# Substitutions in an antibody Fv against an Enhygromyxa salina transcriptional regulator

The target is the anaerobic benzoate catabolism transcriptional regulator from Enhygromyxa salina.

Target sequence: MDIEERPNWGPSEVELGRHLRQLRLDLSLGEEQVATRSGLQIEVIRALELGQHAADVDTLRSFAQALDMGLGELFTLWERQVLARRWGV

Starting Fv, numbered sequentially along each chain: VH: QVQLVQSGAEVKKPGSSVKVSCKASGGTFSNYTLSWVRQAPGQGLEWMGGIIPSEGETNYAQKFQGRVTITADESTSTAYMELSSLRSEDTAVYYCARREEYYDYSSGYYKVARNIWGQGTTVTVSS VL: QSALTQPASVSASPGQSITISCTGTSSDIGGLLYVSWYQQHPGKAPKLLIFDVDQRPSGVSHRFSGSKSGNTASLTISGLQAEDEADYYCSSTNVDEGVVFGTGTKVTVL

All structures and outcomes here are computed rather than measured, so real binding may differ.

## VH G50S and VH E101H

VH G50 in CDR-H2 grazes target W87, and VH E101 in CDR-H3 forms a salt bridge with target R85. Applied to the starting design, our first reference, the pair is predicted to be binding-neutral and is not kept.

The pose shifts, with the serine against target W87 and the histidine against target W9. These contacts may offset the lost salt bridge.

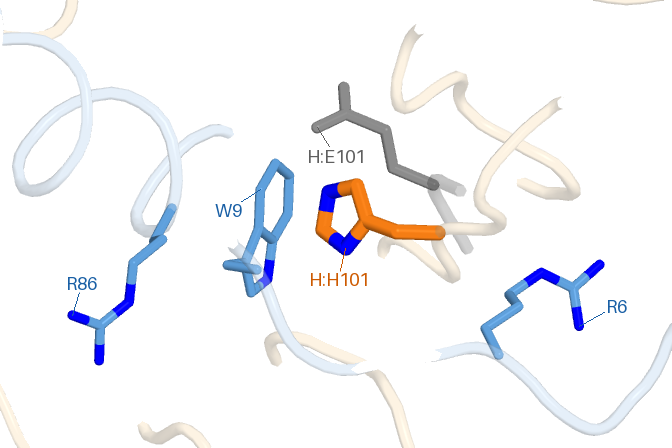
VH E101H near target R6, W9 and R86, with the old binder laid onto the new pose (old side chain gray, new orange, target residues blue). In every panel, a dashed line is a polar contact in that particular model; a bond that most other predictions lack is treated as absent in the text.

## VH Y105E, VL G31E and VL N94G

VH Y105 in CDR-H3 rests on target P11, VL G31 in CDR-L1 brushes target L77, and VL N94 in CDR-L3 has no stable partner. The combination appears beneficial to predicted binding and becomes the reference.

Neither glutamate holds a steady contact, and the glycine only skims target A84, so contacts don't explain the gain. Added negative charge may suit this arginine-rich site.

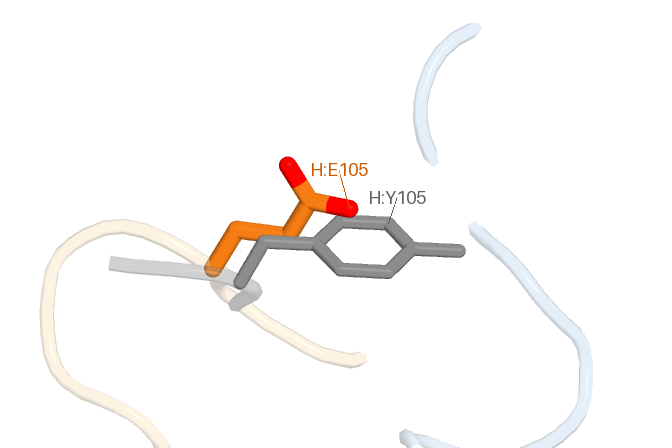
VH Y105E, with the old binder laid onto the new pose.

## VH G50I, VH I52M and VL V95T

VH G50 lies at the edge of target W87, VH I52 covers target R86 and W87, and VL V95 meets target R80. This mutant severely impairs modelled binding and is dropped.

No reliable pose emerges. Crowding around the tryptophan is plausible, but no single substitution can be blamed.

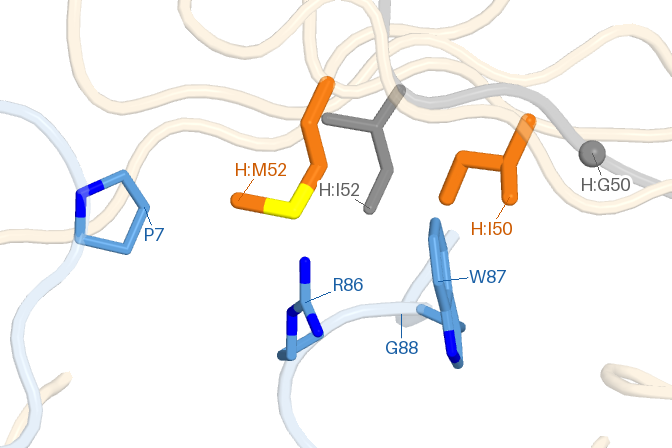
VH I52M and G50I with target P7, R86, W87 and G88.

## VH G50A and VH R99K

VH G50 hardly reaches target W87, while VH R99 in CDR-H3 contacts target G88 and V89, hydrogen bonding to the latter's backbone. Between reference and mutant, neither is the better predicted binder, so the reference stays.

Alanine settles against target W87. Lysine keeps the packing and positive charge but not the hydrogen bond, suggesting that bond is dispensable or compensated.

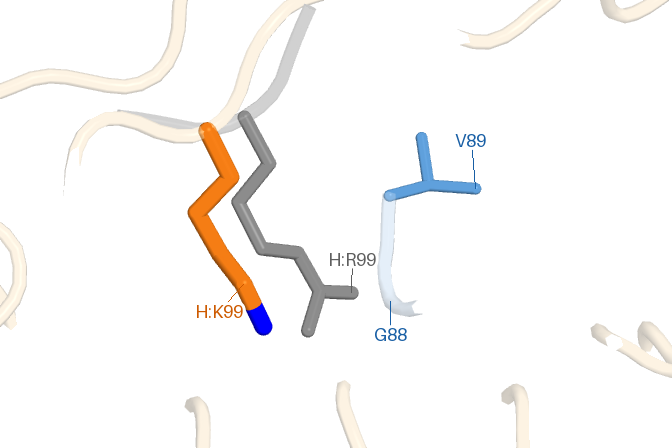
VH R99K beside target G88 and V89.

## VH Y109P, VL G30S and VL L33Y

VH Y109 has no steady contact. In CDR-L1, VL G30 grazes target D26 and VL L33 leans on target Q81. Applied together, the substitutions are computed to be binding-neutral and are left behind.

Proline and serine make only glancing contacts, while the new tyrosine hydrogen bonds to target H19 and contacts target Q22 and Q81. Losses elsewhere, including VH S35 against target V89, may cancel these gains.

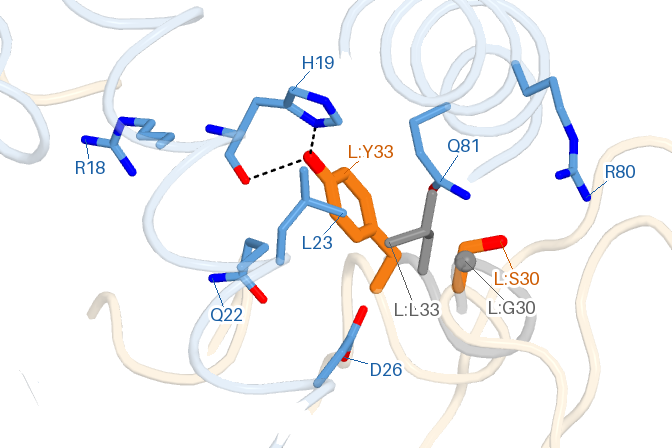
VL L33Y and G30S near target H19, Q22, D26, R80 and Q81.

## VH S106D

VH S106 in CDR-H3 makes no lasting target contact. Aspartate here appears beneficial to predicted binding and is carried forward.

It has no steady partner either, but VL D52 gains a backbone hydrogen bond and VL D54 a salt bridge, both with target R18. The benefit is probably indirect, through loop shape or overall charge.

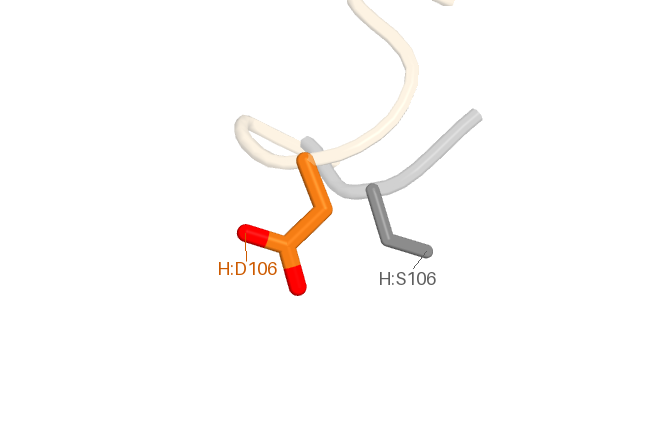
Close-up of VH S106D.

## VH A97E, VH Y110Q and VL L32R

VH A97 just reaches target V89, VH Y110 lies against target E15 and R85, and VL L32 brushes target D26. The set greatly weakens modelled binding and is discarded.

Glutamine contacts target N8, W9 and R85, but neither new charge finds a stable target partner. Target V89 loses its packing with VH S35, V37 and W117, perhaps because glutamate disturbs that largely nonpolar pocket.

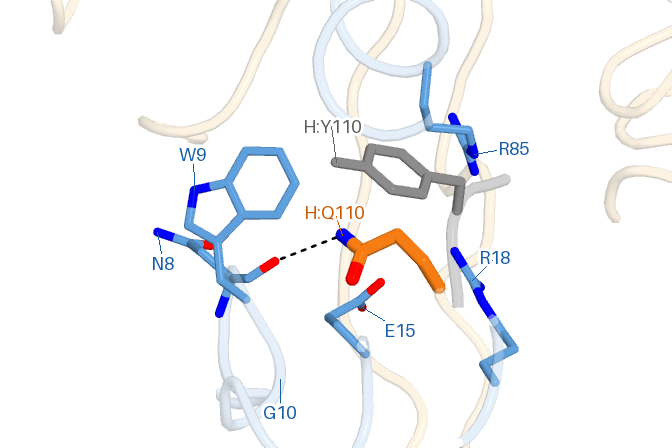
VH Y110Q with target N8, W9, E15 and R85.

## VL Y34F

VL Y34 in CDR-L1 sits against target Q81. Of reference and mutant, the better predicted binder is the reference, which stays.

Phenylalanine keeps that contact and adds target R85, but neighboring VL L33 loses target Q22 and L23. The hydroxyl may help position the loop, although it makes no evident hydrogen bond to the target.

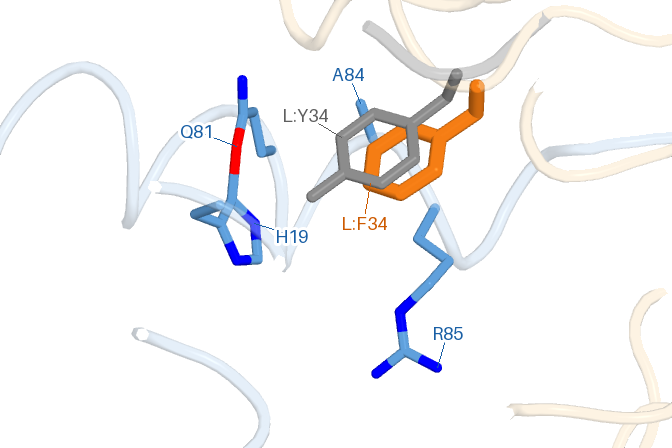
VL Y34F among target H19, Q81, A84 and R85.

## VL I29Y

VL I29 in CDR-L1 nestles against target L23 and L27. Applied to the reference, tyrosine is predicted to disfavor binding and is not kept.

The ring contacts target L27, M69 and L77, while VL L33 and V53 lose target Q22. The extra bulk probably displaces nearby packing.

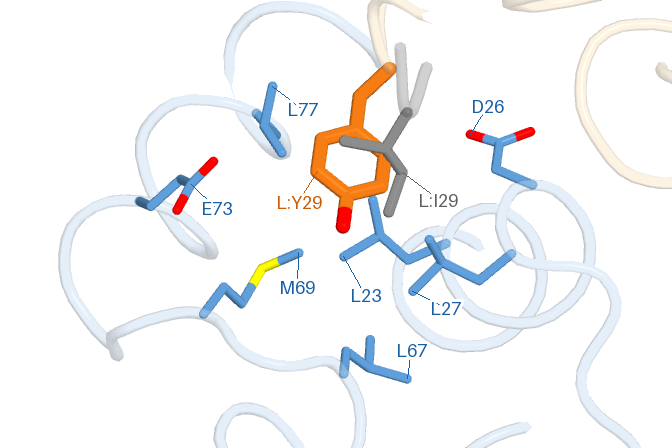
VL I29Y with target L23, L27, M69 and L77.

## VL G30E

VL G30 now hydrogen bonds through its backbone to target D26. Glutamate appears highly detrimental to predicted binding, so glycine stays.

The new side chain contacts target L77 and forms a salt bridge with target R80, but the backbone bond disappears, as do the VL D52 and D54 links to target R18. One new ion pair apparently cannot pay for that rearrangement.

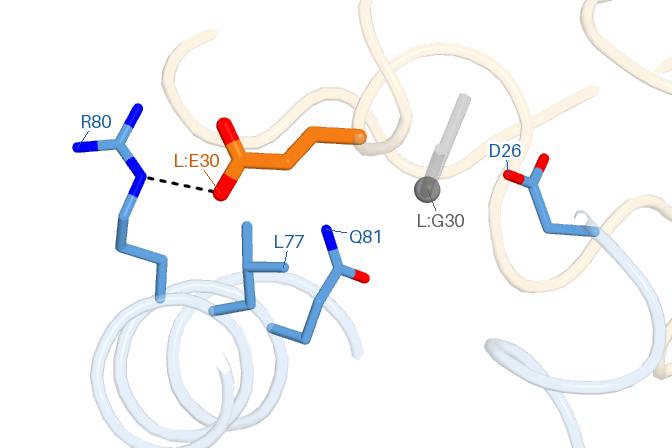
VL G30E near target D26, L77, R80 and Q81.

## VH G50D

VH G50 makes marginal contact with target W87. Aspartate sharply impairs computed binding and is rejected.

It only grazes target R86, while VH I52 loses target W87 and VH E57 loses its salt bridge to target R86. Since mutants carrying alanine or serine are tolerated, this spot probably needs something small and uncharged.

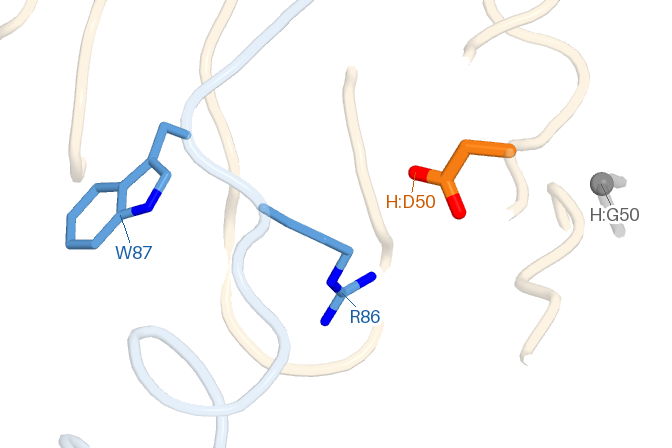
VH G50D beside target R86 and W87.

## VH N31D and VL Q55K

VH N31 in CDR-H1 has no steady contact in the reference, and VL Q55 in CDR-L2 skims target R18. Of the two designs, the mutant is the better predicted binder and becomes the reference.

The pose shifts. Aspartate meets target E5 and P7, lysine has no stable partner, and VH Y103 leaves target P11 for target R18 and R21. The gain may come from this repositioning, and neither substitution can be credited alone.

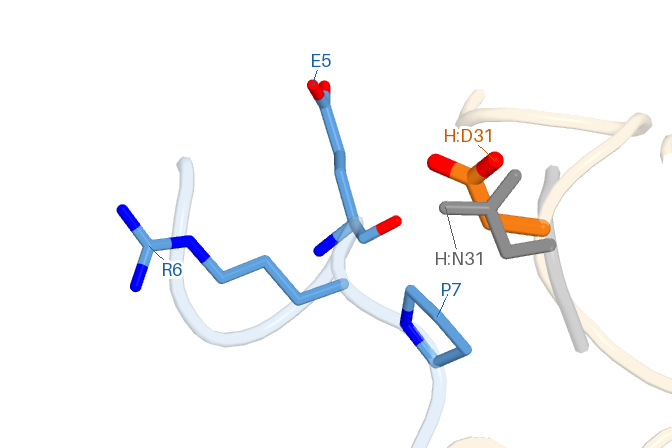
VH N31D near target E5, R6 and P7, with the old binder laid onto the new pose.

## VH E55L

VH E55 in CDR-H2 now rests against target W9. Applied to the reference, leucine is expected to be binding-neutral and is not adopted.

It makes no steady contact, suggesting that the glutamate's touch on the tryptophan contributes little.

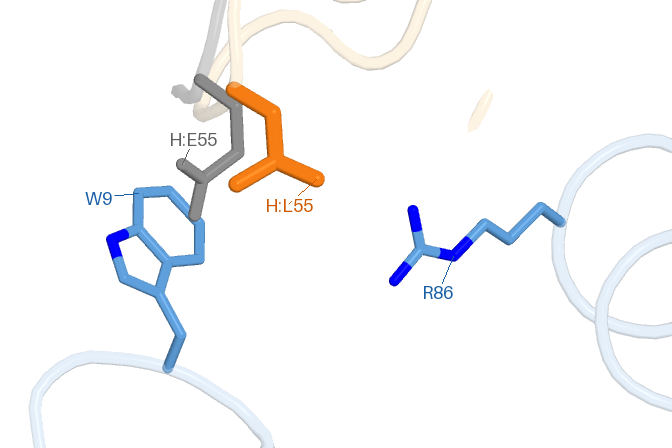
VH E55L with target W9 and R86.

## VH S107T

VH S107 in CDR-H3 lightly touches target R21 and L25. Threonine appears inconsequential for predicted binding, and the reference stands.

It brushes the same residues, so the extra methyl probably has room at this edge.

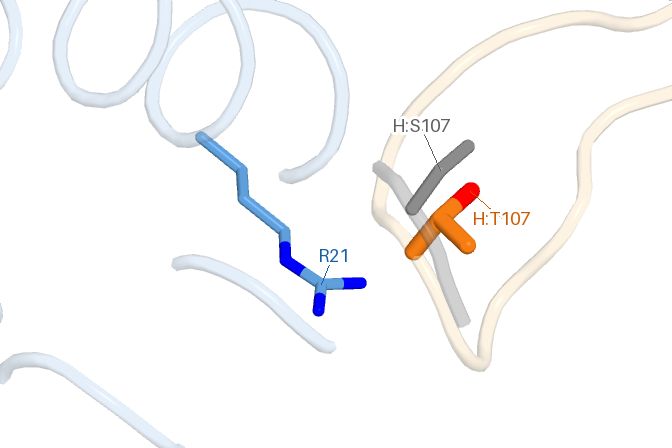
VH S107T beside target R21.

## VH N59L and VL I29Y

VH N59 in CDR-H2 lies against target W87, and the VL I29 backbone now hydrogen bonds to target R80. The pair impairs modelled binding and is dropped.

Leucine keeps the tryptophan contact, but tyrosine loses the backbone bond and finds no replacement. VL I29Y is the likelier cause, given its earlier result alone.

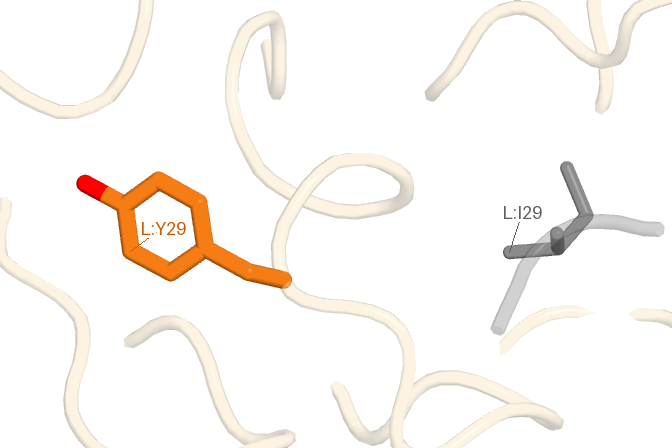
VL I29Y, with the old binder laid onto the new pose.

## VH R99K and VH Y102E

VH R99 contacts target V89, hydrogen bonds to its backbone and sits near the like charge of target R85. VH Y102 grazes target N8. Neither mutant nor reference is predicted to bind better, so nothing is carried forward.

Lysine again keeps the packing without the hydrogen bond, and the glutamate has no steady partner. A new salt bridge from VL D28 to target R80 may balance the losses.

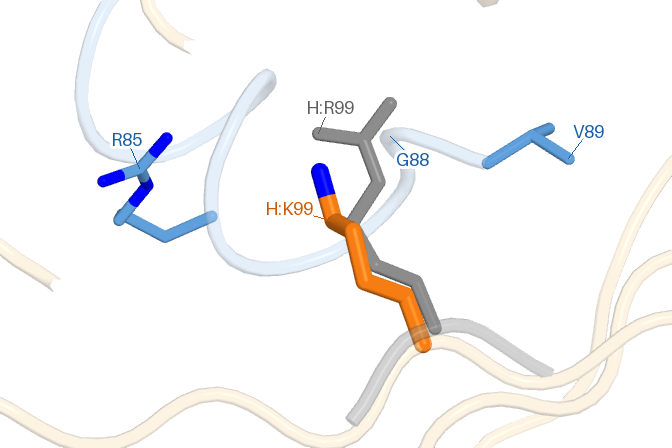
VH R99K with target R85, G88 and V89.

## VH I51M, VH R99S and VL L33D

VH I51 skims target W87, VH R99 holds target V89, and VL L33 lies against target L77 and R80. Applied to the reference, these substitutions are predicted to disfavor binding strongly and are discarded.

The pose is too uncertain to read. Serine may leave target V89 poorly enclosed, and aspartate puts charge where leucine supplies nonpolar packing, but the effects cannot be separated.

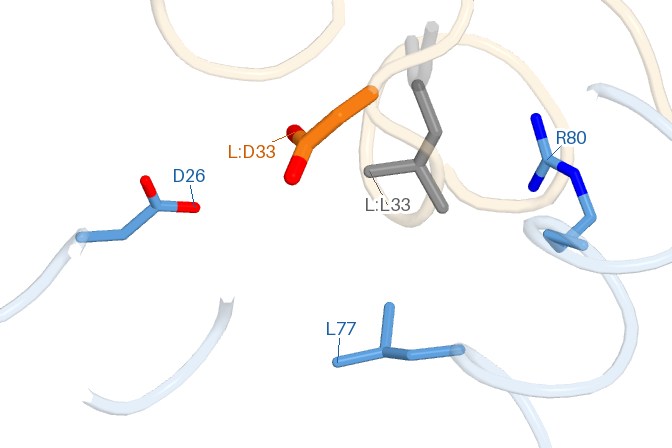
VL L33D near target D26, L77 and R80, with the mutant laid onto the earlier design's pose.

## The final design and what the target wants

The best design carries VH N31D, Y105E and S106D with VL G31E, Q55K and N94G. It is predicted to bind far better than the start, with a confidently modelled interface.

Final sequence: VH: QVQLVQSGAEVKKPGSSVKVSCKASGGTFSDYTLSWVRQAPGQGLEWMGGIIPSEGETNYAQKFQGRVTITADESTSTAYMELSSLRSEDTAVYYCARREEYYDEDSGYYKVARNIWGQGTTVTVSS VL: QSALTQPASVSASPGQSITISCTGTSSDIGELLYVSWYQQHPGKAPKLLIFDVDKRPSGVSHRFSGSKSGNTASLTISGLQAEDEADYYCSSTGVDEGVVFGTGTKVTVL

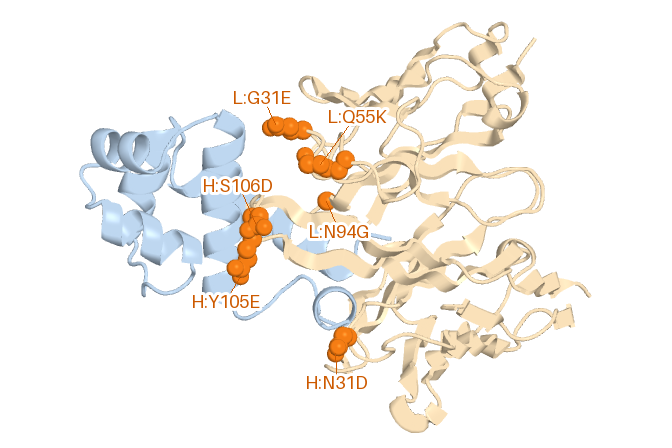
The final complex, target pale blue and binder pale orange, with side chains that differ from the start as orange spheres.

The predictions favor enclosing the target's C-terminal end. Target V89 sits among VH S35, V37 and W117 and VL Y38 and F101, with its backbone hydrogen bonded by VL Y38 and VH R99. Keep that lining largely nonpolar, with arginine or lysine at VH 99. Target W87 rests on VH T33, I52, E57 and N59 and VL V99, and nearby VH 50 is best left small and uncharged.

Around target L77 to A84, the predictions favor isoleucine over tyrosine at VL 29, glycine or serine at VL 30, a large uncharged side chain at VL 33 and tyrosine at VL 34. Target R85 pairs with the acids VH E101 and VL D52, while the aromatic VH Y103, Y109 and Y110 cover the target helix from R18 to D26.

Every improving mutant adds an acidic loop residue, yet none of those acids forms a salt bridge, which suggests an indirect benefit. Placement matters: avoid aspartate at VH 50 and glutamate at VL 30, and be wary of acids at VH 97 and VL 33, where the evidence comes only from combined substitutions.